# Designing a minibinder against a NADAR domain

The binder covered a mixed surface on a NADAR domain-containing protein from Thripinae: a stretch of loop with an exposed phenylalanine, a serine-rich helix start, and several basic side chains. All outcomes here are predictions drawn from modelled complexes, and neither structures nor binding were measured.

Target sequence: MAVVVNPPPAKIDHFRGDYAFLSNFTYSPIHRDGLEYPTVEHAFQAAKCLDMAGKQSILADSSPSAAKRLGRRVQLRPDWESVKVDIMLDILRLKFAPATDFAVQLVATGEAQLIEGNTWHDNYWGSCMCAKHRSRPGANVLGKLLTQVRKELMVSESVI

Starting binder, 64 residues: DDDDDDEELRDLIEELENHLDAMERQYRRNGGGGSSSAQQAANLARFVDIVTRIIAVLRRIAAR

Computed backbone of the complex, before any changes:
Amino acid sequence: MAVVVNPPPAKIDHFRGDYAFLSNFTYSPIHRDGLEYPTVEHAFQAAKCLDMAGKQSILADSSPSAAKRLGRRVQLRPDWESVKVDIMLDILRLKFAPATDFAVQLVATGEAQLIEGNTWHDNYWGSCMCAKHRSRPGANVLGKLLTQVRKELMVSESVI
Amino acid sequence: DDDDDDEELRDLIEELENHLDAMERQYRRNGGGGSSSAQQAANLARFVDIVTRIIAVLRRIAAR
């Protein structure tokens, strides 16, 4: 696959078009806990469950939208808030594992600022761009984790 | 409820947009040539599934 020759923009704040691969909704098979999830969203929602039956209930529907809705209704592991960011990082490392096409695309974003932009007021995982919130950037935890994985890949490639 | 339907619709629209972006990228990578027959069938099935879910939400909204 040819390397992207155009320089990336200074900022990527919509995970769409050429940057749709950054979305947690993109088809990206992830093997975890002895299961194969079709998207990051499925893997993340399933991780809320400690038991296999709960994980399988999330996996039963191939729609990431459905996985997100089902994830709001599961019996939540008691330590969820303390582990959820580490879990997301682990899942992103699997999606963007070295030598995958996803990893190549992530590295090709260079030094671009990665922001999960939205207009539905998610200021934890992303940054809401509505009129009220565009002057108050969200925490953008997803964008920060993607930036961390990108950096890990660049360091790994340098150490041949 | 009404807020749940609105959120579901937004998520499904994002899911559809993501799928369309993925299909466009595959097309460009293949030099404007088609994907395999199996990949084309999978793409269509996913498209139909997503649109069917969107219509179901829109019917609930319209029935309000």

The binder's first helix made most of the contacts, running from the target's Arg72, Arg69 and Lys68, past Ser65 and Phe25, to Arg16 and Asp18. Each variant was built on, and compared with, the incumbent, meaning the best design so far. Mutations were always in the binder, and the partners named for a binder residue belong to the target.

## 1. Positions 14 and 15

The first variant put leucine in place of Glu14 and arginine in place of Glu15. Both glutamates had rested on the target's Phe25, and Glu15 had also touched Pro64 and hydrogen-bonded to Ser63 and Ser65. The result was predicted to be a far looser binder. No reliable pose emerged, possibly because arginine cannot accept those hydrogen bonds.

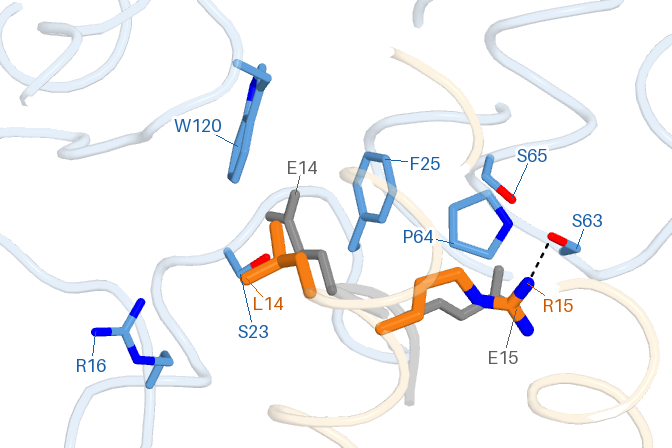
Leucine 14 and arginine 15 near the target's Phe25, Ser63 and Ser65, with old side chains gray, new ones orange and target residues blue. Each close-up shows one of several predicted models, with close polar atoms joined by dashes; the text follows the consensus of the predictions, so the two can differ.

## 2. Position 25

Lysine went in place of Arg25, which had grazed the target's Gln105. Predicted binding diminished. Lysine hydrogen-bonded to the Gly17 backbone, but the binder's Glu17 lost its salt bridge to Arg16, so a local gain may have disturbed neighbouring contacts.

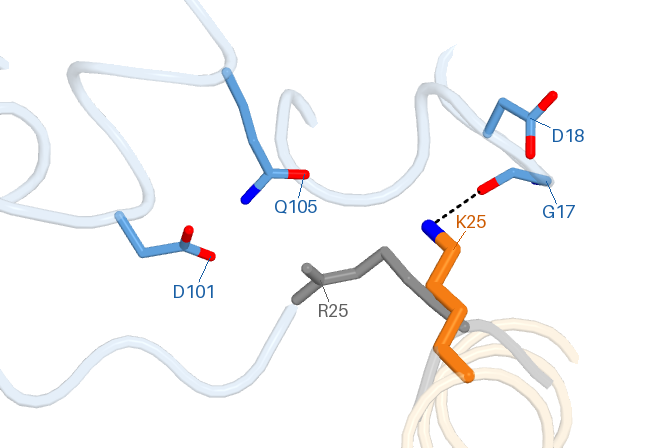
Lysine in place of Arg25, with the target's Gly17, Asp101 and Gln105.

## 3. Positions 12 and 15

This variant had phenylalanine in place of Leu12 and aspartate in place of Glu15, both formerly against the target's Ser65. It was a much weaker binder in the model, with no dependable pose. Aspartate keeps the charge but may fall short of the serines; the bulky ring could also have been responsible.

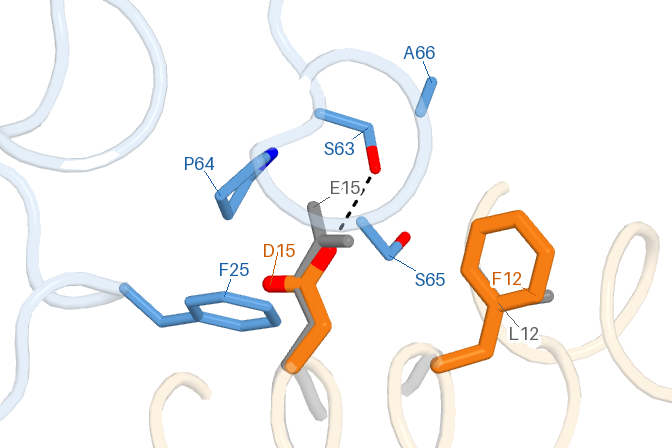
Phenylalanine 12 and aspartate 15 by the target's Phe25, Ser63 and Ser65.

## 4. Position 14

With arginine in place of Glu14, which had lain against the target's Phe25, predicted affinity climbed. Arginine kept that contact, reached Trp120 and formed a salt bridge with Glu116. Pairing with this acid apparently outweighed the nearby positive charge of the target's Lys68. This variant became the incumbent.

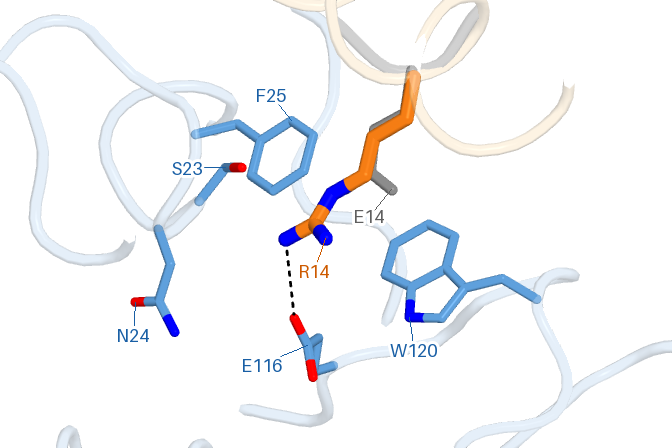
Arginine in place of Glu14, with the target's Phe25, Glu116 and Trp120.

## 5. Positions 10 and 14

Valine went in place of Arg10, which had brushed the target's Trp120, and glycine in place of Arg14, the partner of Phe25, Trp120 and Glu116. Modelled binding was far looser. Neither new residue held a steady contact. Losing Arg14 probably mattered, and both replacements favor helices less than arginine does.

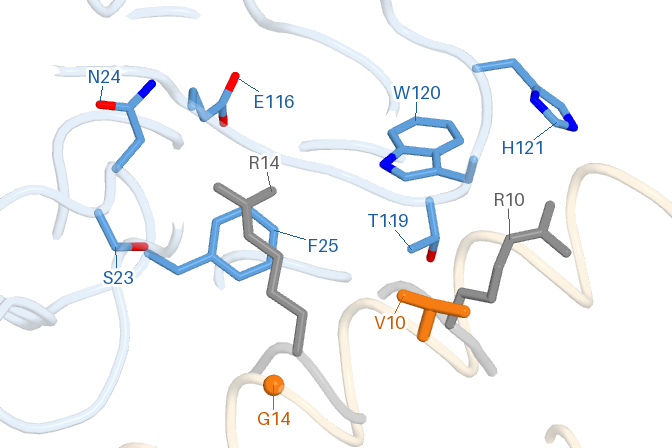
Valine 10 and glycine 14 near the target's Phe25, Glu116 and Trp120.

## 6. Positions 12 and 46

Aspartate in place of Leu12, which had lain on the target's Ser65, accompanied valine in place of Arg46, which had skimmed Phe25 and Pro64. Predicted binding diminished sharply. Valine made no lasting contact. Aspartate bonded to Ser65 and Arg69, while the binder's Glu8, Asp11 and Glu15 lost bonds to those residues, suggesting competition for the same partners.

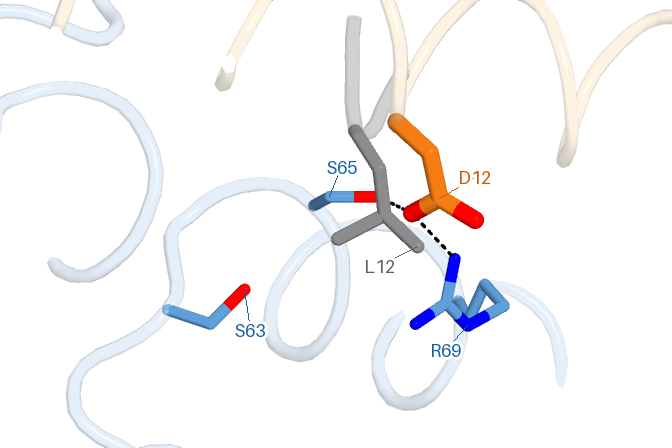
Aspartate in place of Leu12, with the target's Ser65 and Arg69.

## 7. Positions 18 and 46

Glycine went in place of Asn18, which had touched the target's Phe25 and hydrogen-bonded to Thr26, and alanine in place of the lightly engaged Arg46. The variant was a weaker predicted binder. Neither replacement engaged the target; the lost hydrogen bond and glycine's flexibility were plausible causes.

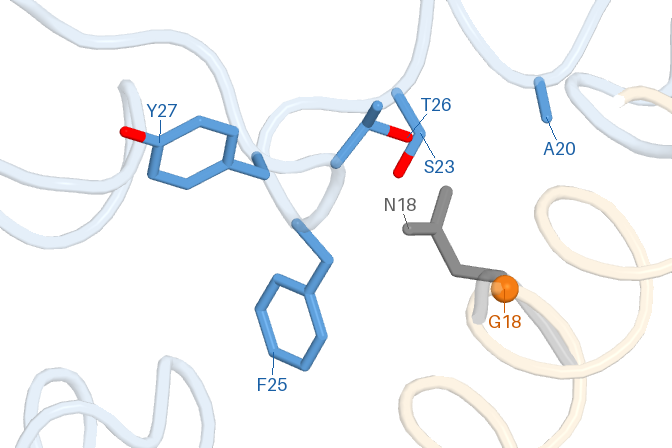
Glycine in place of Asn18, with the target's Phe25 and Thr26.

## 8. Positions 18 and 21

Phenylalanine went in place of Asn18, the partner of the target's Thr26, and serine in place of Asp21, which had bonded to Arg16 and the Gly17 backbone. Computed affinity fell steeply. The ring settled against Ala20 and Thr26, while serine only grazed Gly17. Nonpolar contact seemingly could not repay the lost polar bonds.

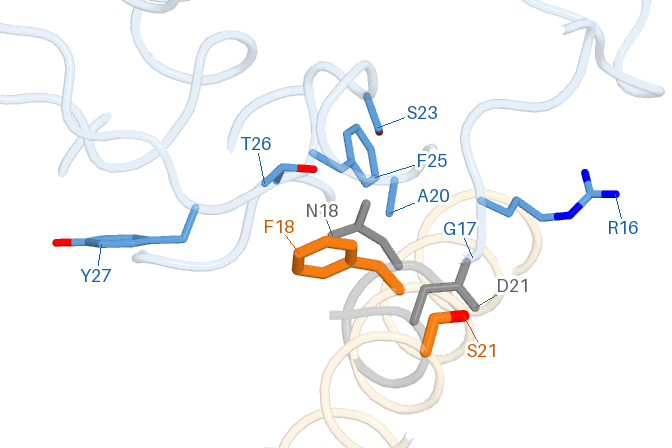
Phenylalanine 18 and serine 21 beside the target's Arg16, Gly17, Ala20 and Thr26.

## 9. Position 29

Lysine went in place of Arg29, which had formed a salt bridge with the target's Asp101. The predicted grip was about as tight as the incumbent's. Lysine made no steady contact, so this peripheral bridge probably contributed little. Arginine was retained.

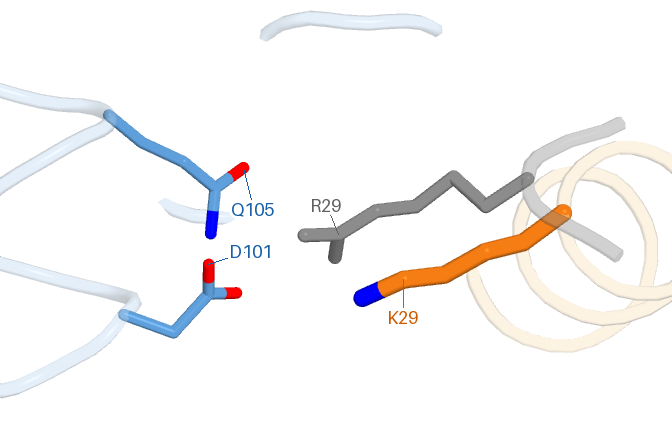
Lysine in place of Arg29, with the target's Asp101 and Gln105.

## 10. Positions 15 and 53

Leucine in place of Glu15, the partner of the target's Ser63 and Ser65, came with glutamine in place of Arg53, a second-helix residue paired with Asp61. Predicted binding was greatly diminished, and no trustworthy pose was found. Leucine's side chain cannot hydrogen-bond, though the removed salt bridge may also have counted.

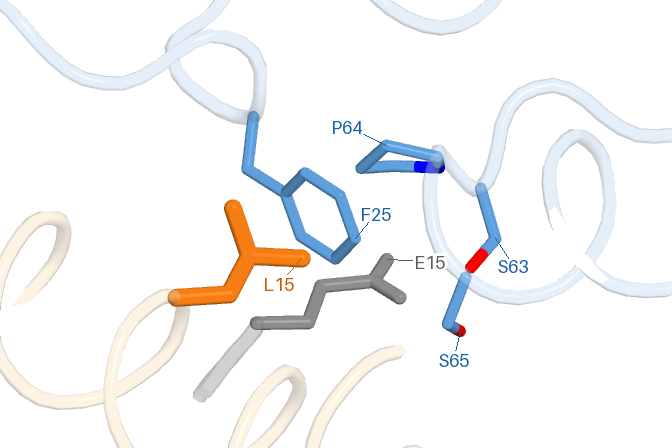
Leucine in place of Glu15, with the target's Phe25, Ser63, Pro64 and Ser65.

## 11. Positions 17 and 21

Phenylalanine went in place of Glu17 and serine in place of Asp21; both acids had paired with the target's Arg16. The variant was a much weaker binder in the model. Serine kept a hydrogen bond to the Gly17 backbone, but phenylalanine found no steady partner. Leaving Arg16 without these acids was the likely cost.

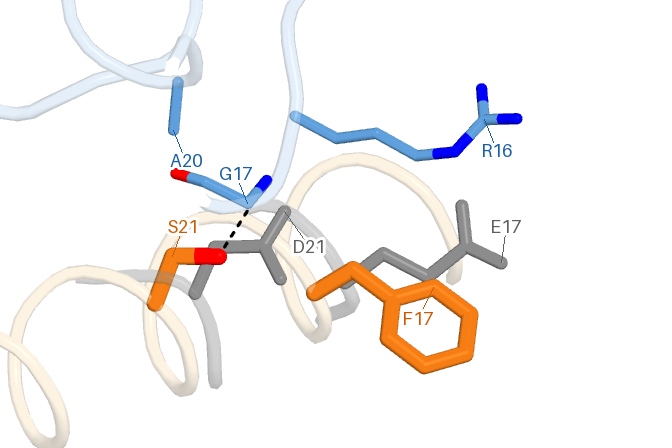
Phenylalanine 17 and serine 21 near the target's Arg16 and Gly17.

## 12. Positions 4 and 22

Glutamate went in place of Asp4, which had brushed the target's Arg72, and glutamine in place of Ala22, which had no steady partner. Predicted affinity climbed. Glu4 made no lasting contact, but Gln22 lay against Thr26. The binder's Asn18 gained a hydrogen bond to the Ala20 backbone, and its Arg25 engaged Asp101 and Gln105. These contacts may have helped, though neither mutation was tested alone. Both entered the new incumbent.

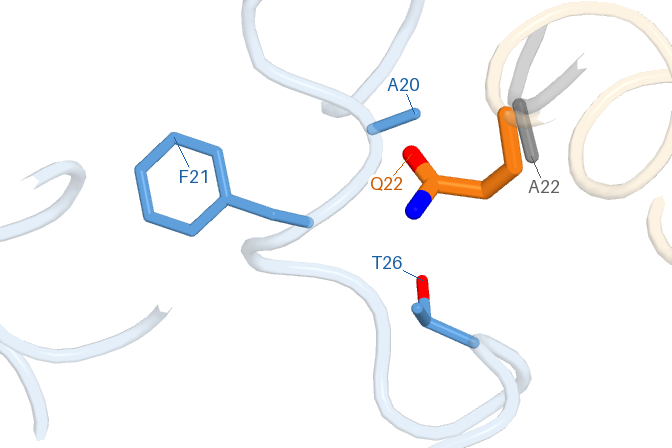
Glutamine in place of Ala22, with the target's Ala20, Phe21 and Thr26.

## 13. Positions 11 and 15

Alanine went in place of Asp11, which had contacted the target's Phe25, Ser65 and Lys68, and aspartate in place of Glu15, the partner of Ser63 and Ser65. Far looser binding was predicted, without a credible pose. Trimming both side chains probably undermined the hold around Ser65.

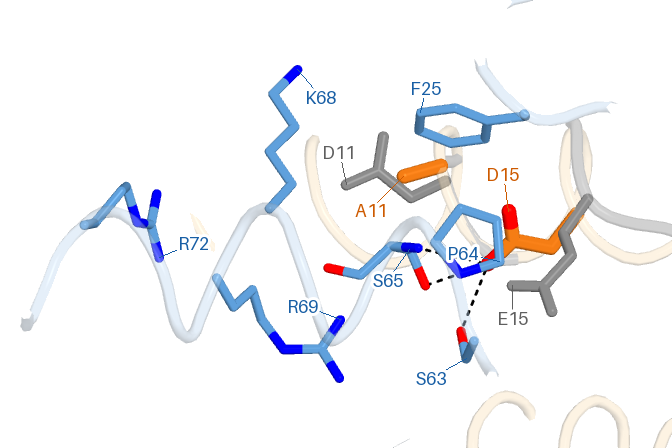
Alanine 11 and aspartate 15 by the target's Phe25, Ser63, Ser65 and Lys68.

## 14. Positions 14 and 15

Threonine went in place of Arg14, which had paired with the target's Glu116, and asparagine in place of Glu15, which had bonded to Ser63 and Ser65. Modelled binding diminished greatly, and the pose was unresolved. Both replacements are shorter and uncharged, so either could have failed to hold the old partners.

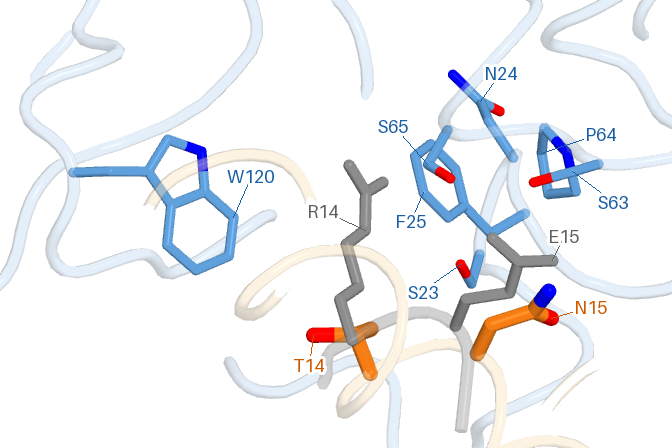
Threonine 14 and asparagine 15 near the target's Phe25, Ser63, Ser65 and Trp120.

## 15. Position 11

Asparagine went in place of Asp11, which had touched the target's Phe25 and Ser65 and paired with Lys68. The variant was predicted to bind about equally well. Asparagine lost the salt bridge but kept the Phe25 and Ser65 contacts, including a backbone hydrogen bond, suggesting that shape mattered more than charge. Aspartate stayed.

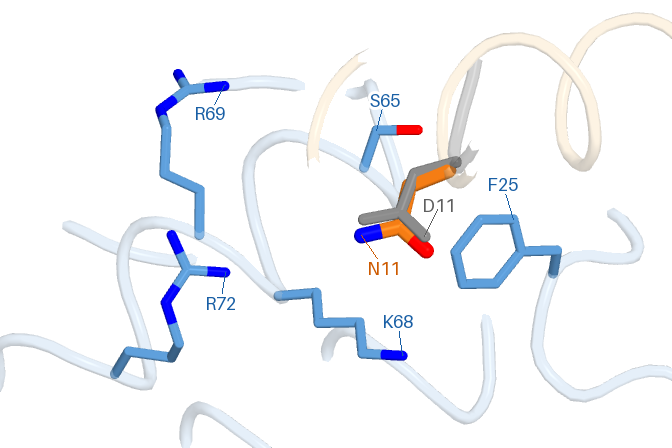
Asparagine in place of Asp11, with the target's Phe25, Ser65 and Lys68.

## 16. Positions 22 and 29

With glutamate in place of Gln22, which had touched the target's Thr26, and alanine in place of Arg29, which had paired with Asp101, predicted affinity was roughly preserved. Neither replacement held a contact, and the binder's Asn18 and Arg25 lost their recently gained bonds. Contacts therefore did not readily explain the gain in variant 12. The incumbent stood.

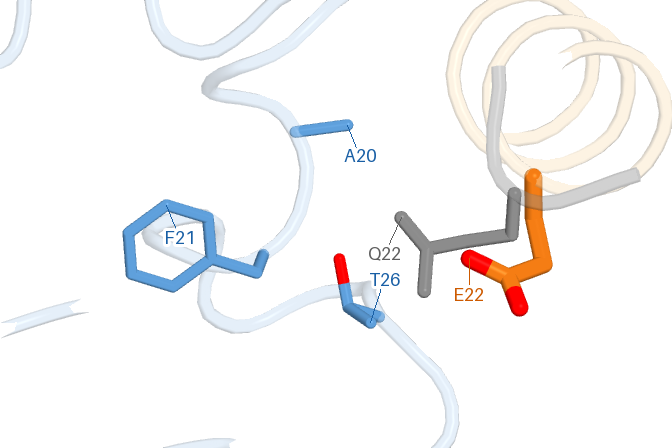
Glutamate in place of Gln22, with the target's Ala20, Phe21 and Thr26.

## 17. Position 12

Glutamate went in place of Leu12, which had rested on the target's Ser65. The result was a far looser binder in the model. Glutamate only skimmed Ser65 and Arg69, while the binder's Glu8 lost its bridge to Arg69 and Asp11 its bond to Ser65. As with aspartate in variant 6, another acid here appeared to unsettle its neighbours.

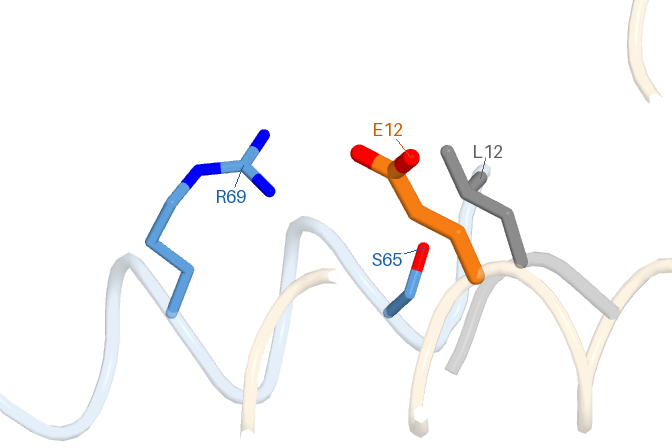
Glutamate in place of Leu12, with the target's Ser65 and Arg69.

## 18. Position 14

Lysine went in place of Arg14, which had contacted the target's Phe25, Trp120 and Glu116. Predicted binding was about the same. Lysine kept Phe25 and the Glu116 salt bridge without Trp120, pointing to positive charge on a long side chain as the useful feature. Arginine remained.

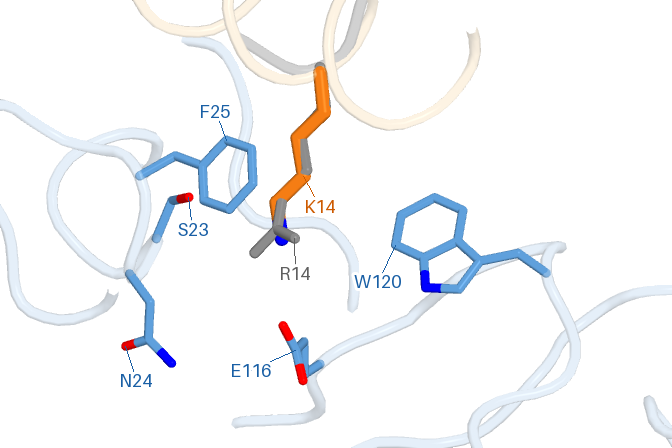
Lysine in place of Arg14, with the target's Phe25, Glu116 and Trp120.

## 19. Positions 14 and 53

Isoleucine went in place of Arg14 and glutamate in place of Arg53; the arginines had paired with the target's Glu116 and Asp61, respectively. The variant was a much weaker predicted binder. Isoleucine still touched Phe25 and Trp120, while glutamate made no steady contact. Losing either salt bridge, or both, probably caused the drop.

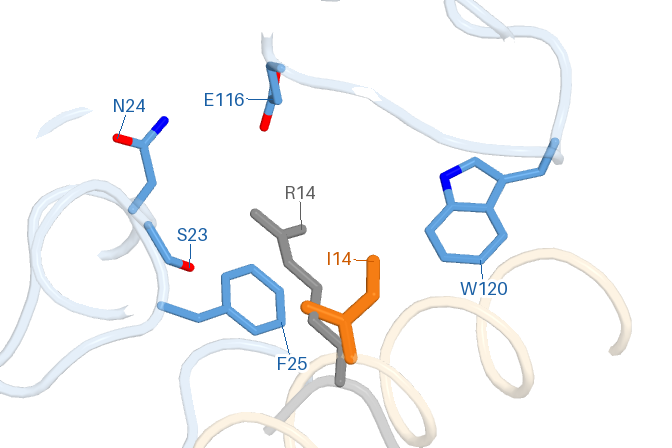
Isoleucine in place of Arg14, with the target's Phe25, Glu116 and Trp120.

## What the target wants

The best design was variant 12, with glutamate in place of Asp4, arginine in place of Glu14 and glutamine in place of Ala22. It had a confidently modelled interface and was predicted to bind far better than the start.

Final sequence: DDDEDDEELRDLIRELENHLDQMERQYRRNGGGGSSSAQQAANLARFVDIVTRIIAVLRRIAAR

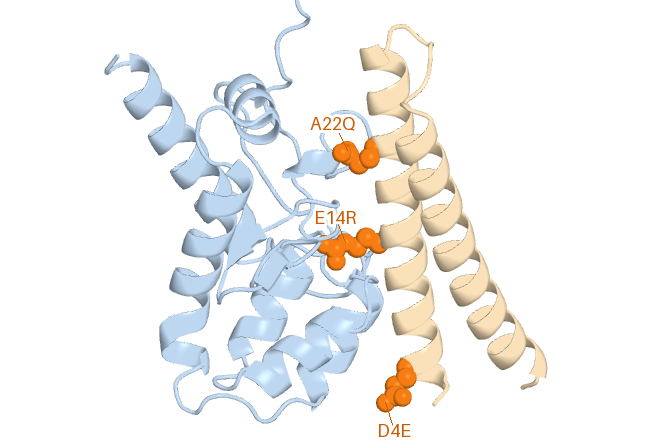
The final complex, with the target pale blue, the binder pale orange and side chains that differ from the start as orange spheres.

The predictions favored a long, positive side chain at binder position 14, lying on the target's Phe25 and reaching Glu116. They also favored glutamate at 15, facing the target's Ser63 and Ser65: every variant replacing it lost a reliable pose, although each carried another mutation. Leucine suited position 12, aspartate or asparagine suited 11, and arginine did better than lysine at 25.

Paired mutations gave less direct support for acids at binder positions 17 and 21 beside the target's Arg16, asparagine at 18 beside Thr26, and arginine at 53 beside Asp61. Position 29 was tolerant, as was the exchange of glutamine for glutamate at 22.

The predictions argued against an acid at binder position 12, glycine in the contacting helix, and trading established polar bonds for hydrophobic bulk.